# Side-chain replacements in a minibinder against a bacteriocin immunity protein

The target was a bacteriocin immunity protein from Lactiplantibacillus: MTDNEETTLKATLMQQMSAAYDDPKVMADPELKAILVTAATGLNSDDQTYTAVVSELSHSISEYYVGHGHHKVPESFSAIYHQIQADVEAGKLDDSVLRQQEWSGLMFGPIMF

The starting binder was an 84-residue minibinder: SLTAKEKARIIKFNIGVLLELNPKKAIRLGLKEIEYILKNPEFTDELRLDFLKSLIERFSARGDKESKDFAKFAVKLYKKKKSQ

The predicted pose of the binder on its target:
Amino acid sequence: MTDNEETTLKATLMQQMSAAYDDPKVMADPELKAILVTAATGLNSDDQTYTAVVSELSHSISEYYVGHGHHKVPESFSAIYHQIQADVEAGKLDDSVLRQQEWSGLMFGPIMF
Amino acid sequence: SLTAKEKARIIKFNIGVLLELNPKKAIRLGLKEIEYILKNPEFTDELRLDFLKSLIERFSARGDKESKDFAKFAVKLYKKKKSQ
Repeated sequence: MTDNEETTLKATLMQQMSAAYDDPKVMADPELKAILVTAATGLNSDDQTYTAVVSELSHSISEYYVGHGHHKVPESFSAIYHQIQADVEAGKLDDSVLRQQEWSGLMFGPIMF
Repeated sequence: SLTAKEKARIIKFNIGVLLELNPKKAIRLGLKEIEYILKNPEFTDELRLDFLKSLIERFSARGDKESKDFAKFAVKLYKKKKSQ
């Protein structure tokens, strides 16, 4: 992945996260807000790679889905997750960003929205 | 290329994130971005008022005096712009 390509991926992700942060359903949910704050903080940090930030973001969305069920995941968060899937499918991100660690027999791959 | 609406939304998001981390820095960014939003002709008055309303809501919900004072300042700007 080139520096120009990463910059484009960051811009798209920031746009999607800003749309999610504007969603009343997200603003009412401290867990969803914290996911966005953590991801944005990571993107602005010199201490994390883009891949590390996206990996943590995708895992947090998956954990929210598992903990609350499909109907509780706002469309704005589903859109973020689908964009990450598209970036992996396009070869722009390592597919490891979508893998989940095992939790009591839970998911071992991308969640399906 | 970003629309004016998308730009305003990203600016609100960045201020909101910073507010969770460092309210003093969030206020400084908020003051800078209010000037940009109100002076740049690409933003409609509707977008400007929405931007101010969002800042008022987010900062007034904080517990610290500085954030509440900033929210009161933004209320004054909102009322002034709405009366125009």

The site lay on helices of the target, which the binder met mainly with helix 1. Binder F13 sat among target M14, M17, S18, Y21, L36 and A40, while binder V17 and E20 rested on target A40 and V37, respectively. Earlier in the helix, binder E6 and I10 touched target Q15, and binder R9 lay across target S18, A19 and D22, with a hydrogen bond to S18. Target D22 formed salt bridges with binder K12 and with R58 of binder helix 3, which also leaned on target Y21.

All structures and binding effects here are model predictions, and experiments might show something different. Each design was compared with the template, meaning the best binder up to that point.

Design 1. With I10E in helix 1, computed binding went up. Isoleucine and glutamate both lay against target Q15, so the contacts alone did not explain the gain. Isoleucine branches close to the backbone, and a side chain without that branch may have fitted this helical position more comfortably. I10E entered the template.

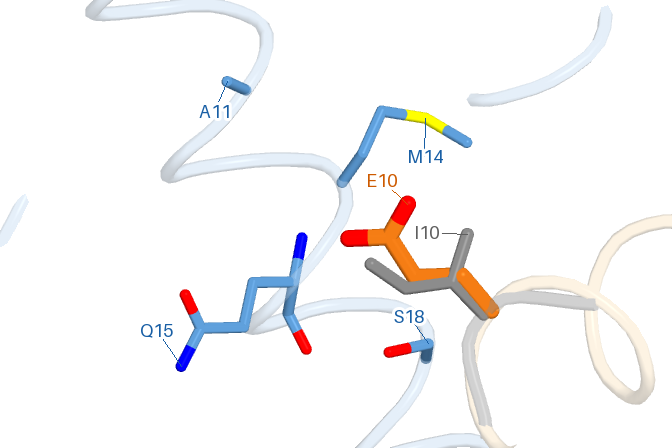
Binder I10E is shown with the old side chain in gray, the new one in orange, and target A11, M14, Q15 and S18 in blue. The close-ups each come from a single predicted structure, whose polar contacts are dashed; a bond that most other predictions lack is treated as absent in the text.

Design 2. R9F in helix 1 was predicted to be severely damaging. Arginine had hydrogen-bonded to target S18 and reached across A19 and D22, but with phenylalanine the binder could not be placed reliably. A nonpolar ring probably made a poor substitute for a flexible, positive side chain beside the acidic D22. The template kept R9.

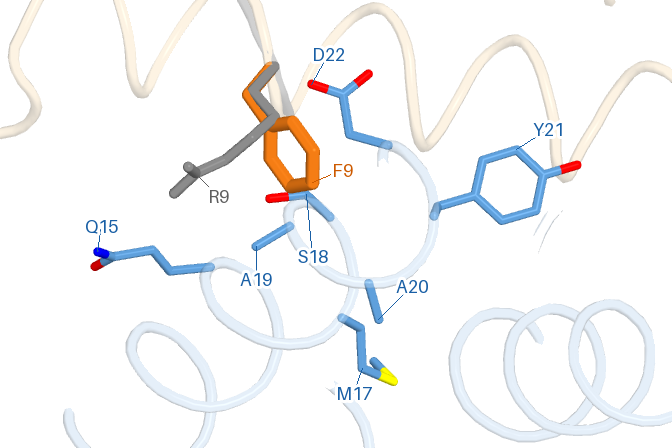
Binder R9F is overlaid on the template's pose, near target Q15, S18, A19 and D22.

Design 3. E20I, further along helix 1, gave a far poorer predicted binder. Glutamate had rested on target V37, and the replacement left the binding arrangement uncertain. Although a neighboring valine might seem to invite a hydrophobic partner, glutamate's reach or charged tip may have mattered more. E20 stayed.

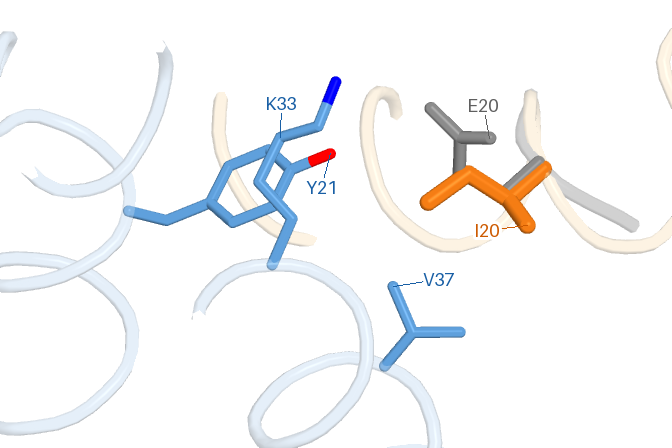
Binder E20I is overlaid on the template's pose, with target Y21, K33 and V37.

Design 4. The predicted effect of E57K in helix 3 was strongly negative. Binder E57 had made no lasting contact with the target, yet reversing its charge left no dependable model of the complex. The contacts did not explain this, though an effect on the binder's own structure or charge balance was possible. The replacement was dropped.

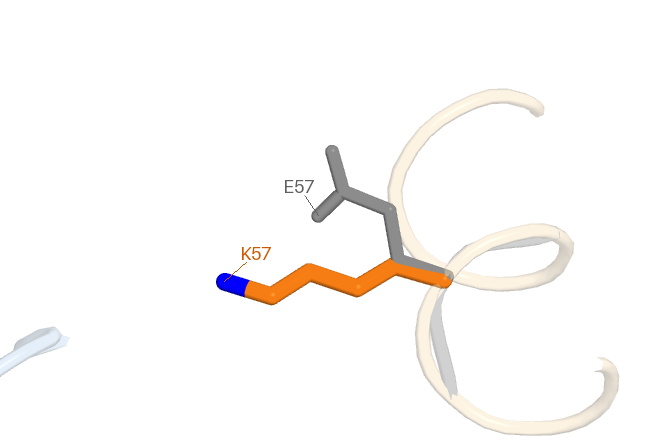
Binder E57K is overlaid on the template's pose, with no target residue near enough to draw.

Design 5. V17I in helix 1 made the modelled interaction much weaker. Isoleucine touched target V37 and A40, as valine had in the template, but binder E20 lost its contact with V37. One extra methyl group may have been too much for a close fit between helices, disturbing the next turn. Valine was retained.

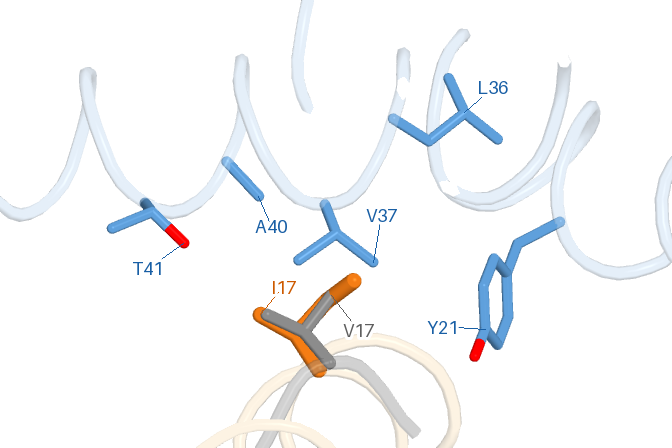
Binder V17I appears among target Y21, L36, V37, A40 and T41.

Design 6. L21K in helix 1 was predicted to be advantageous. Leucine had only grazed target V37 and T41, and lysine just brushed T41, while binder R9 lost its hydrogen bond to target S18. No new contact accounted for the gain, but a charged side chain may have suited the rim of the interface better than a hydrophobic one with little to cover it. The template became I10E+L21K.

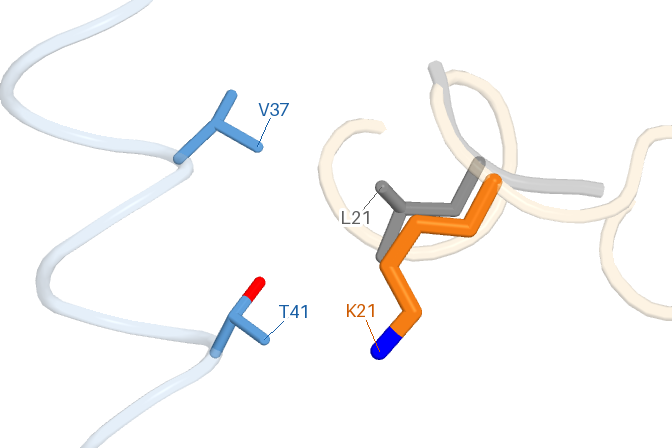
Binder L21K is shown beside target V37 and T41.

Design 7. L77I in helix 4 left computed binding essentially unchanged. Neither side chain engaged the target consistently, as might be expected for a neutral exchange of similar residues outside the interface. It was not carried forward.

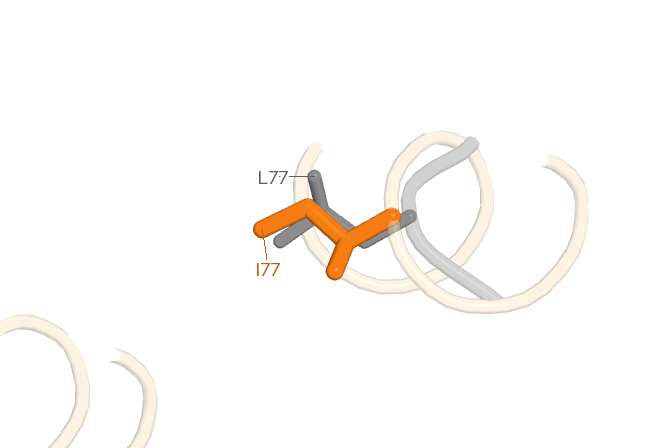
Binder L77I is shown with no target residue close enough to include.

Design 8. After R9E, computed binding went down sharply. The template's arginine lay against target S18, A19 and D22, whereas the glutamate variant had no trustworthy placement. Repulsion from D22 was a plausible contributor, although the uncharged phenylalanine had already suggested that losing arginine was costly in itself. R9 remained.

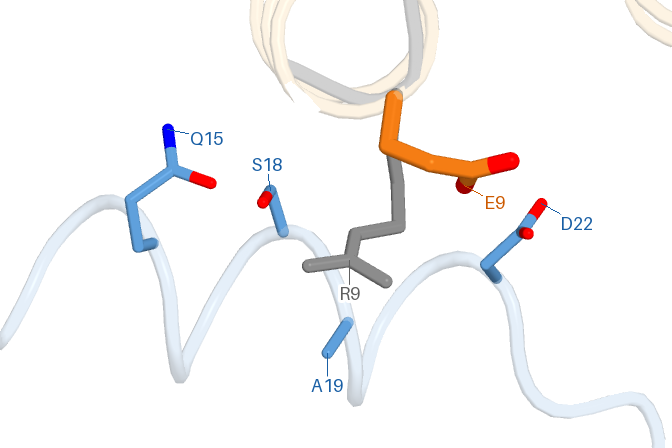
Binder R9E is superimposed on the template's pose, beside target Q15, S18, A19 and D22.

Design 9. L2Q, in the loop at the binder's N terminus, was predicted to be tolerated, with no clear gain. Glutamine touched target Q15 just as leucine had, and binder E10 picked up a contact with target S18. That addition made no evident difference, and the template kept L2.

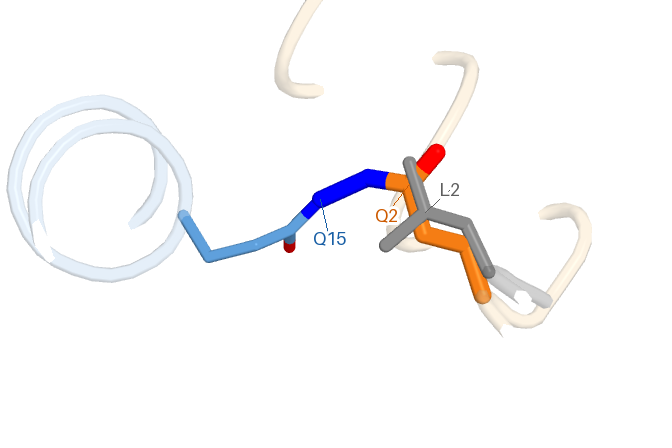
Binder L2Q appears next to target Q15.

Design 10. E20D produced a much poorer predicted binder. Aspartate preserved both the negative charge and the contact with target V37, so no lost contact explained the fall. Together with E20I, this suggested that the position needed glutamate's length, perhaps to lie along V37 while holding its charge out toward water. The template was unchanged.

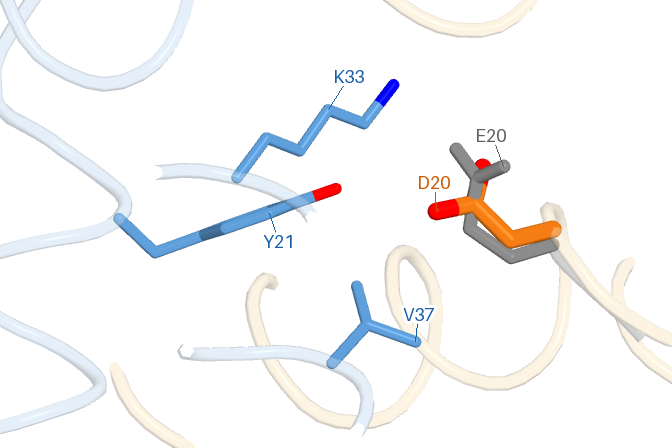
Binder E20D is shown with target Y21, K33 and V37.

Design 11. With R58Y in helix 3, the modelled interaction got stronger. Arginine had lain against target Y21 and M27 and formed a salt bridge with D22. Tyrosine gave up the bridge but kept Y21 and M27 as partners. Aromatic rings pair well with other rings and with methionine, which may have outweighed the lost charge pair, especially as binder K12 still bridged to D22. The template became I10E+L21K+R58Y.

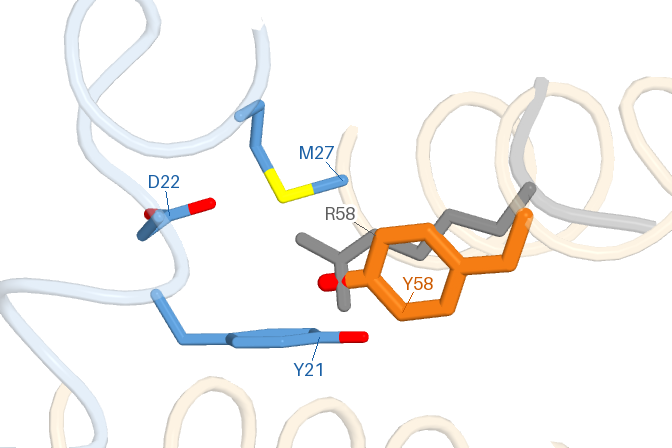
Binder R58Y appears beside target Y21, D22 and M27.

Design 12. R9K had a large negative predicted effect. In this template arginine touched target A19 and D22, whereas lysine kept only D22. Positive charge alone therefore seemed insufficient, and arginine's longer side chain and broad, flat tip may have been needed to cover A19 as well. Lysine was not adopted.

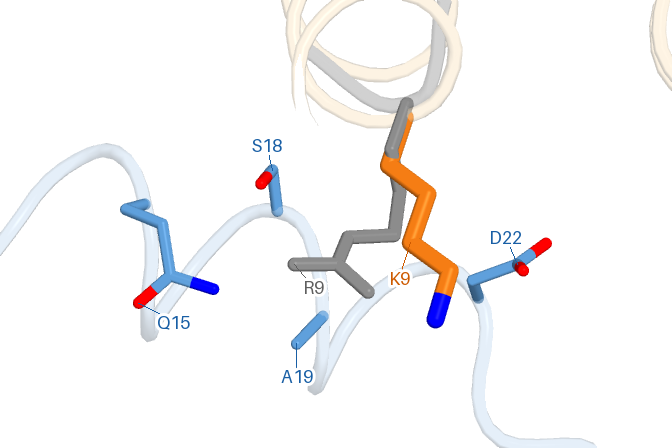
Binder R9K is shown with target Q15, S18, A19 and D22.

Design 13. For R9Y, computed binding went far down. Arginine's contacts with target A19 and D22 gave way to a complex that could not be modelled with confidence. The hydroxyl apparently did not make an aromatic ring an adequate stand-in for arginine, so R9 stayed in the template.

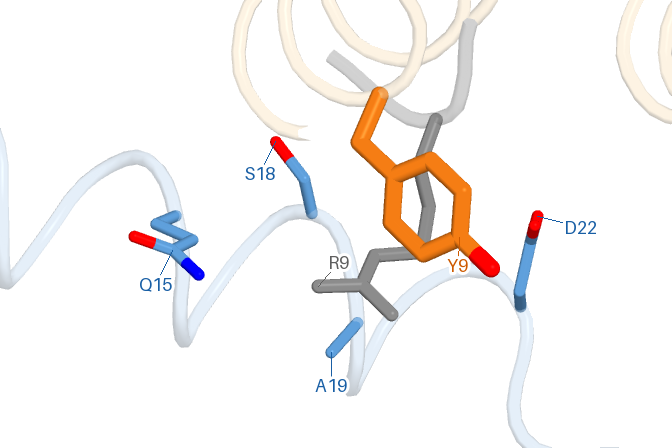
Binder R9Y is superimposed on the template's pose, near target Q15, S18, A19 and D22.

Design 14. The predicted effect of L2Y was about neutral. Tyrosine did not maintain leucine's contact with target Q15, and binder E6 also came away from Q15. These peripheral contacts probably contributed little. L2 was kept.

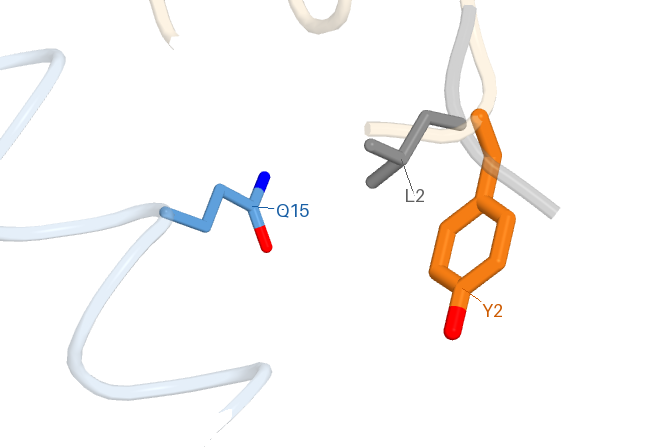
Binder L2Y is shown with target Q15.

Design 15. E10Q was neither a better nor a poorer predicted binder. In this template glutamate hydrogen-bonded to target Q15 and lay against Q15 and S18, while glutamine simply rested on Q15. Neither the charge nor the hydrogen bond seemed essential. The template retained E10.

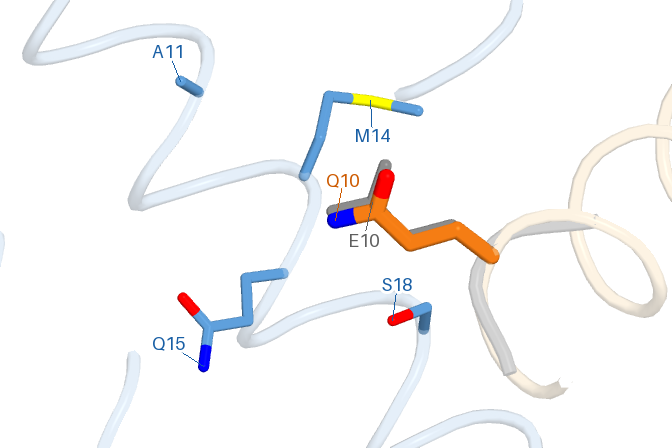
Binder E10Q appears among target A11, M14, Q15 and S18.

Design 16. With G16S in helix 1, the modelled interaction got weaker. Glycine had scarcely reached target Y21, whereas serine pressed against it and formed a hydrogen bond. A new hydrogen bond need not repay the cost of crowding a neighbor or stripping water from a hydroxyl, and glycine may have left room that Y21 needed. G16 stayed.

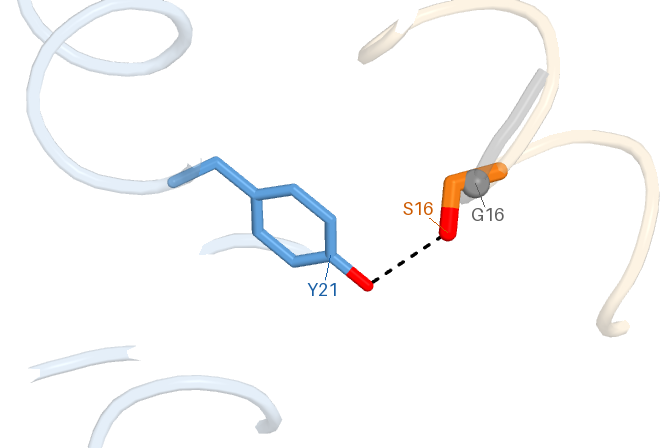
Binder G16S is shown next to target Y21.

Design 17. E10L was predicted to be tolerated, leaving computed binding about level. Leucine exchanged glutamate's contacts with target Q15 and S18 for contact with M14, and binder E6 lost touch with Q15. Since glutamate, glutamine and leucine fared alike, the earlier gain at this position may have come mainly from removing isoleucine, although that comparison used an earlier template. E10L was not carried forward.

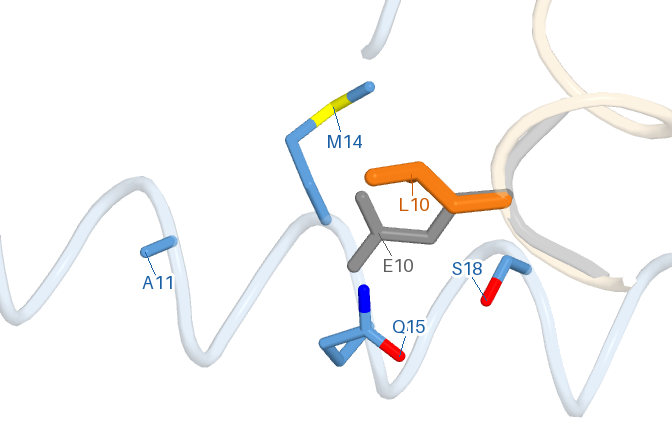
Binder E10L appears with target A11, M14, Q15 and S18.

The best binder overall was design 11, carrying I10E+L21K+R58Y. It was a far better predicted binder than the starting sequence, and its interface was modelled with confidence.

Its sequence was: SLTAKEKAREIKFNIGVLLEKNPKKAIRLGLKEIEYILKNPEFTDELRLDFLKSLIEYFSARGDKESKDFAKFAVKLYKKKKSQ

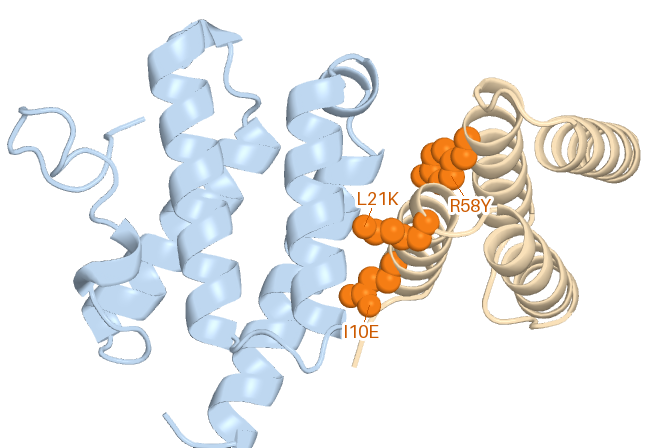
The whole final complex is shown with the target in pale blue, the binder in pale orange, and the side chains of I10E+L21K+R58Y as orange spheres.

For this target, the predictions favored a binder that laid helix 1 closely along the site. Binder F13 sat in the largely hydrophobic patch around target M14, M17, Y21, L36 and A40, and binder K12 paired with target D22, though neither was tested by replacement. The clearest preferences on the binder were arginine at 9 over target A19 and D22, valine at 17 against V37 and A40, and glutamate at 20 along V37. Glycine was preferred to serine at binder position 16, facing target Y21.

Around that core, the predictions favored tyrosine at binder position 58 against target Y21 and M27, and lysine over leucine at position 21 on the rim. Position 10 accepted glutamate, glutamine or leucine, none of which branches next to the backbone, and positions 2 and 77 tolerated what was tried. The changes predicted to harm binding were replacing binder R9 or E20, even with a residue of the same charge, adding bulk at 16 or 17, and reversing the charge of E57, despite its lack of a steady partner on the target.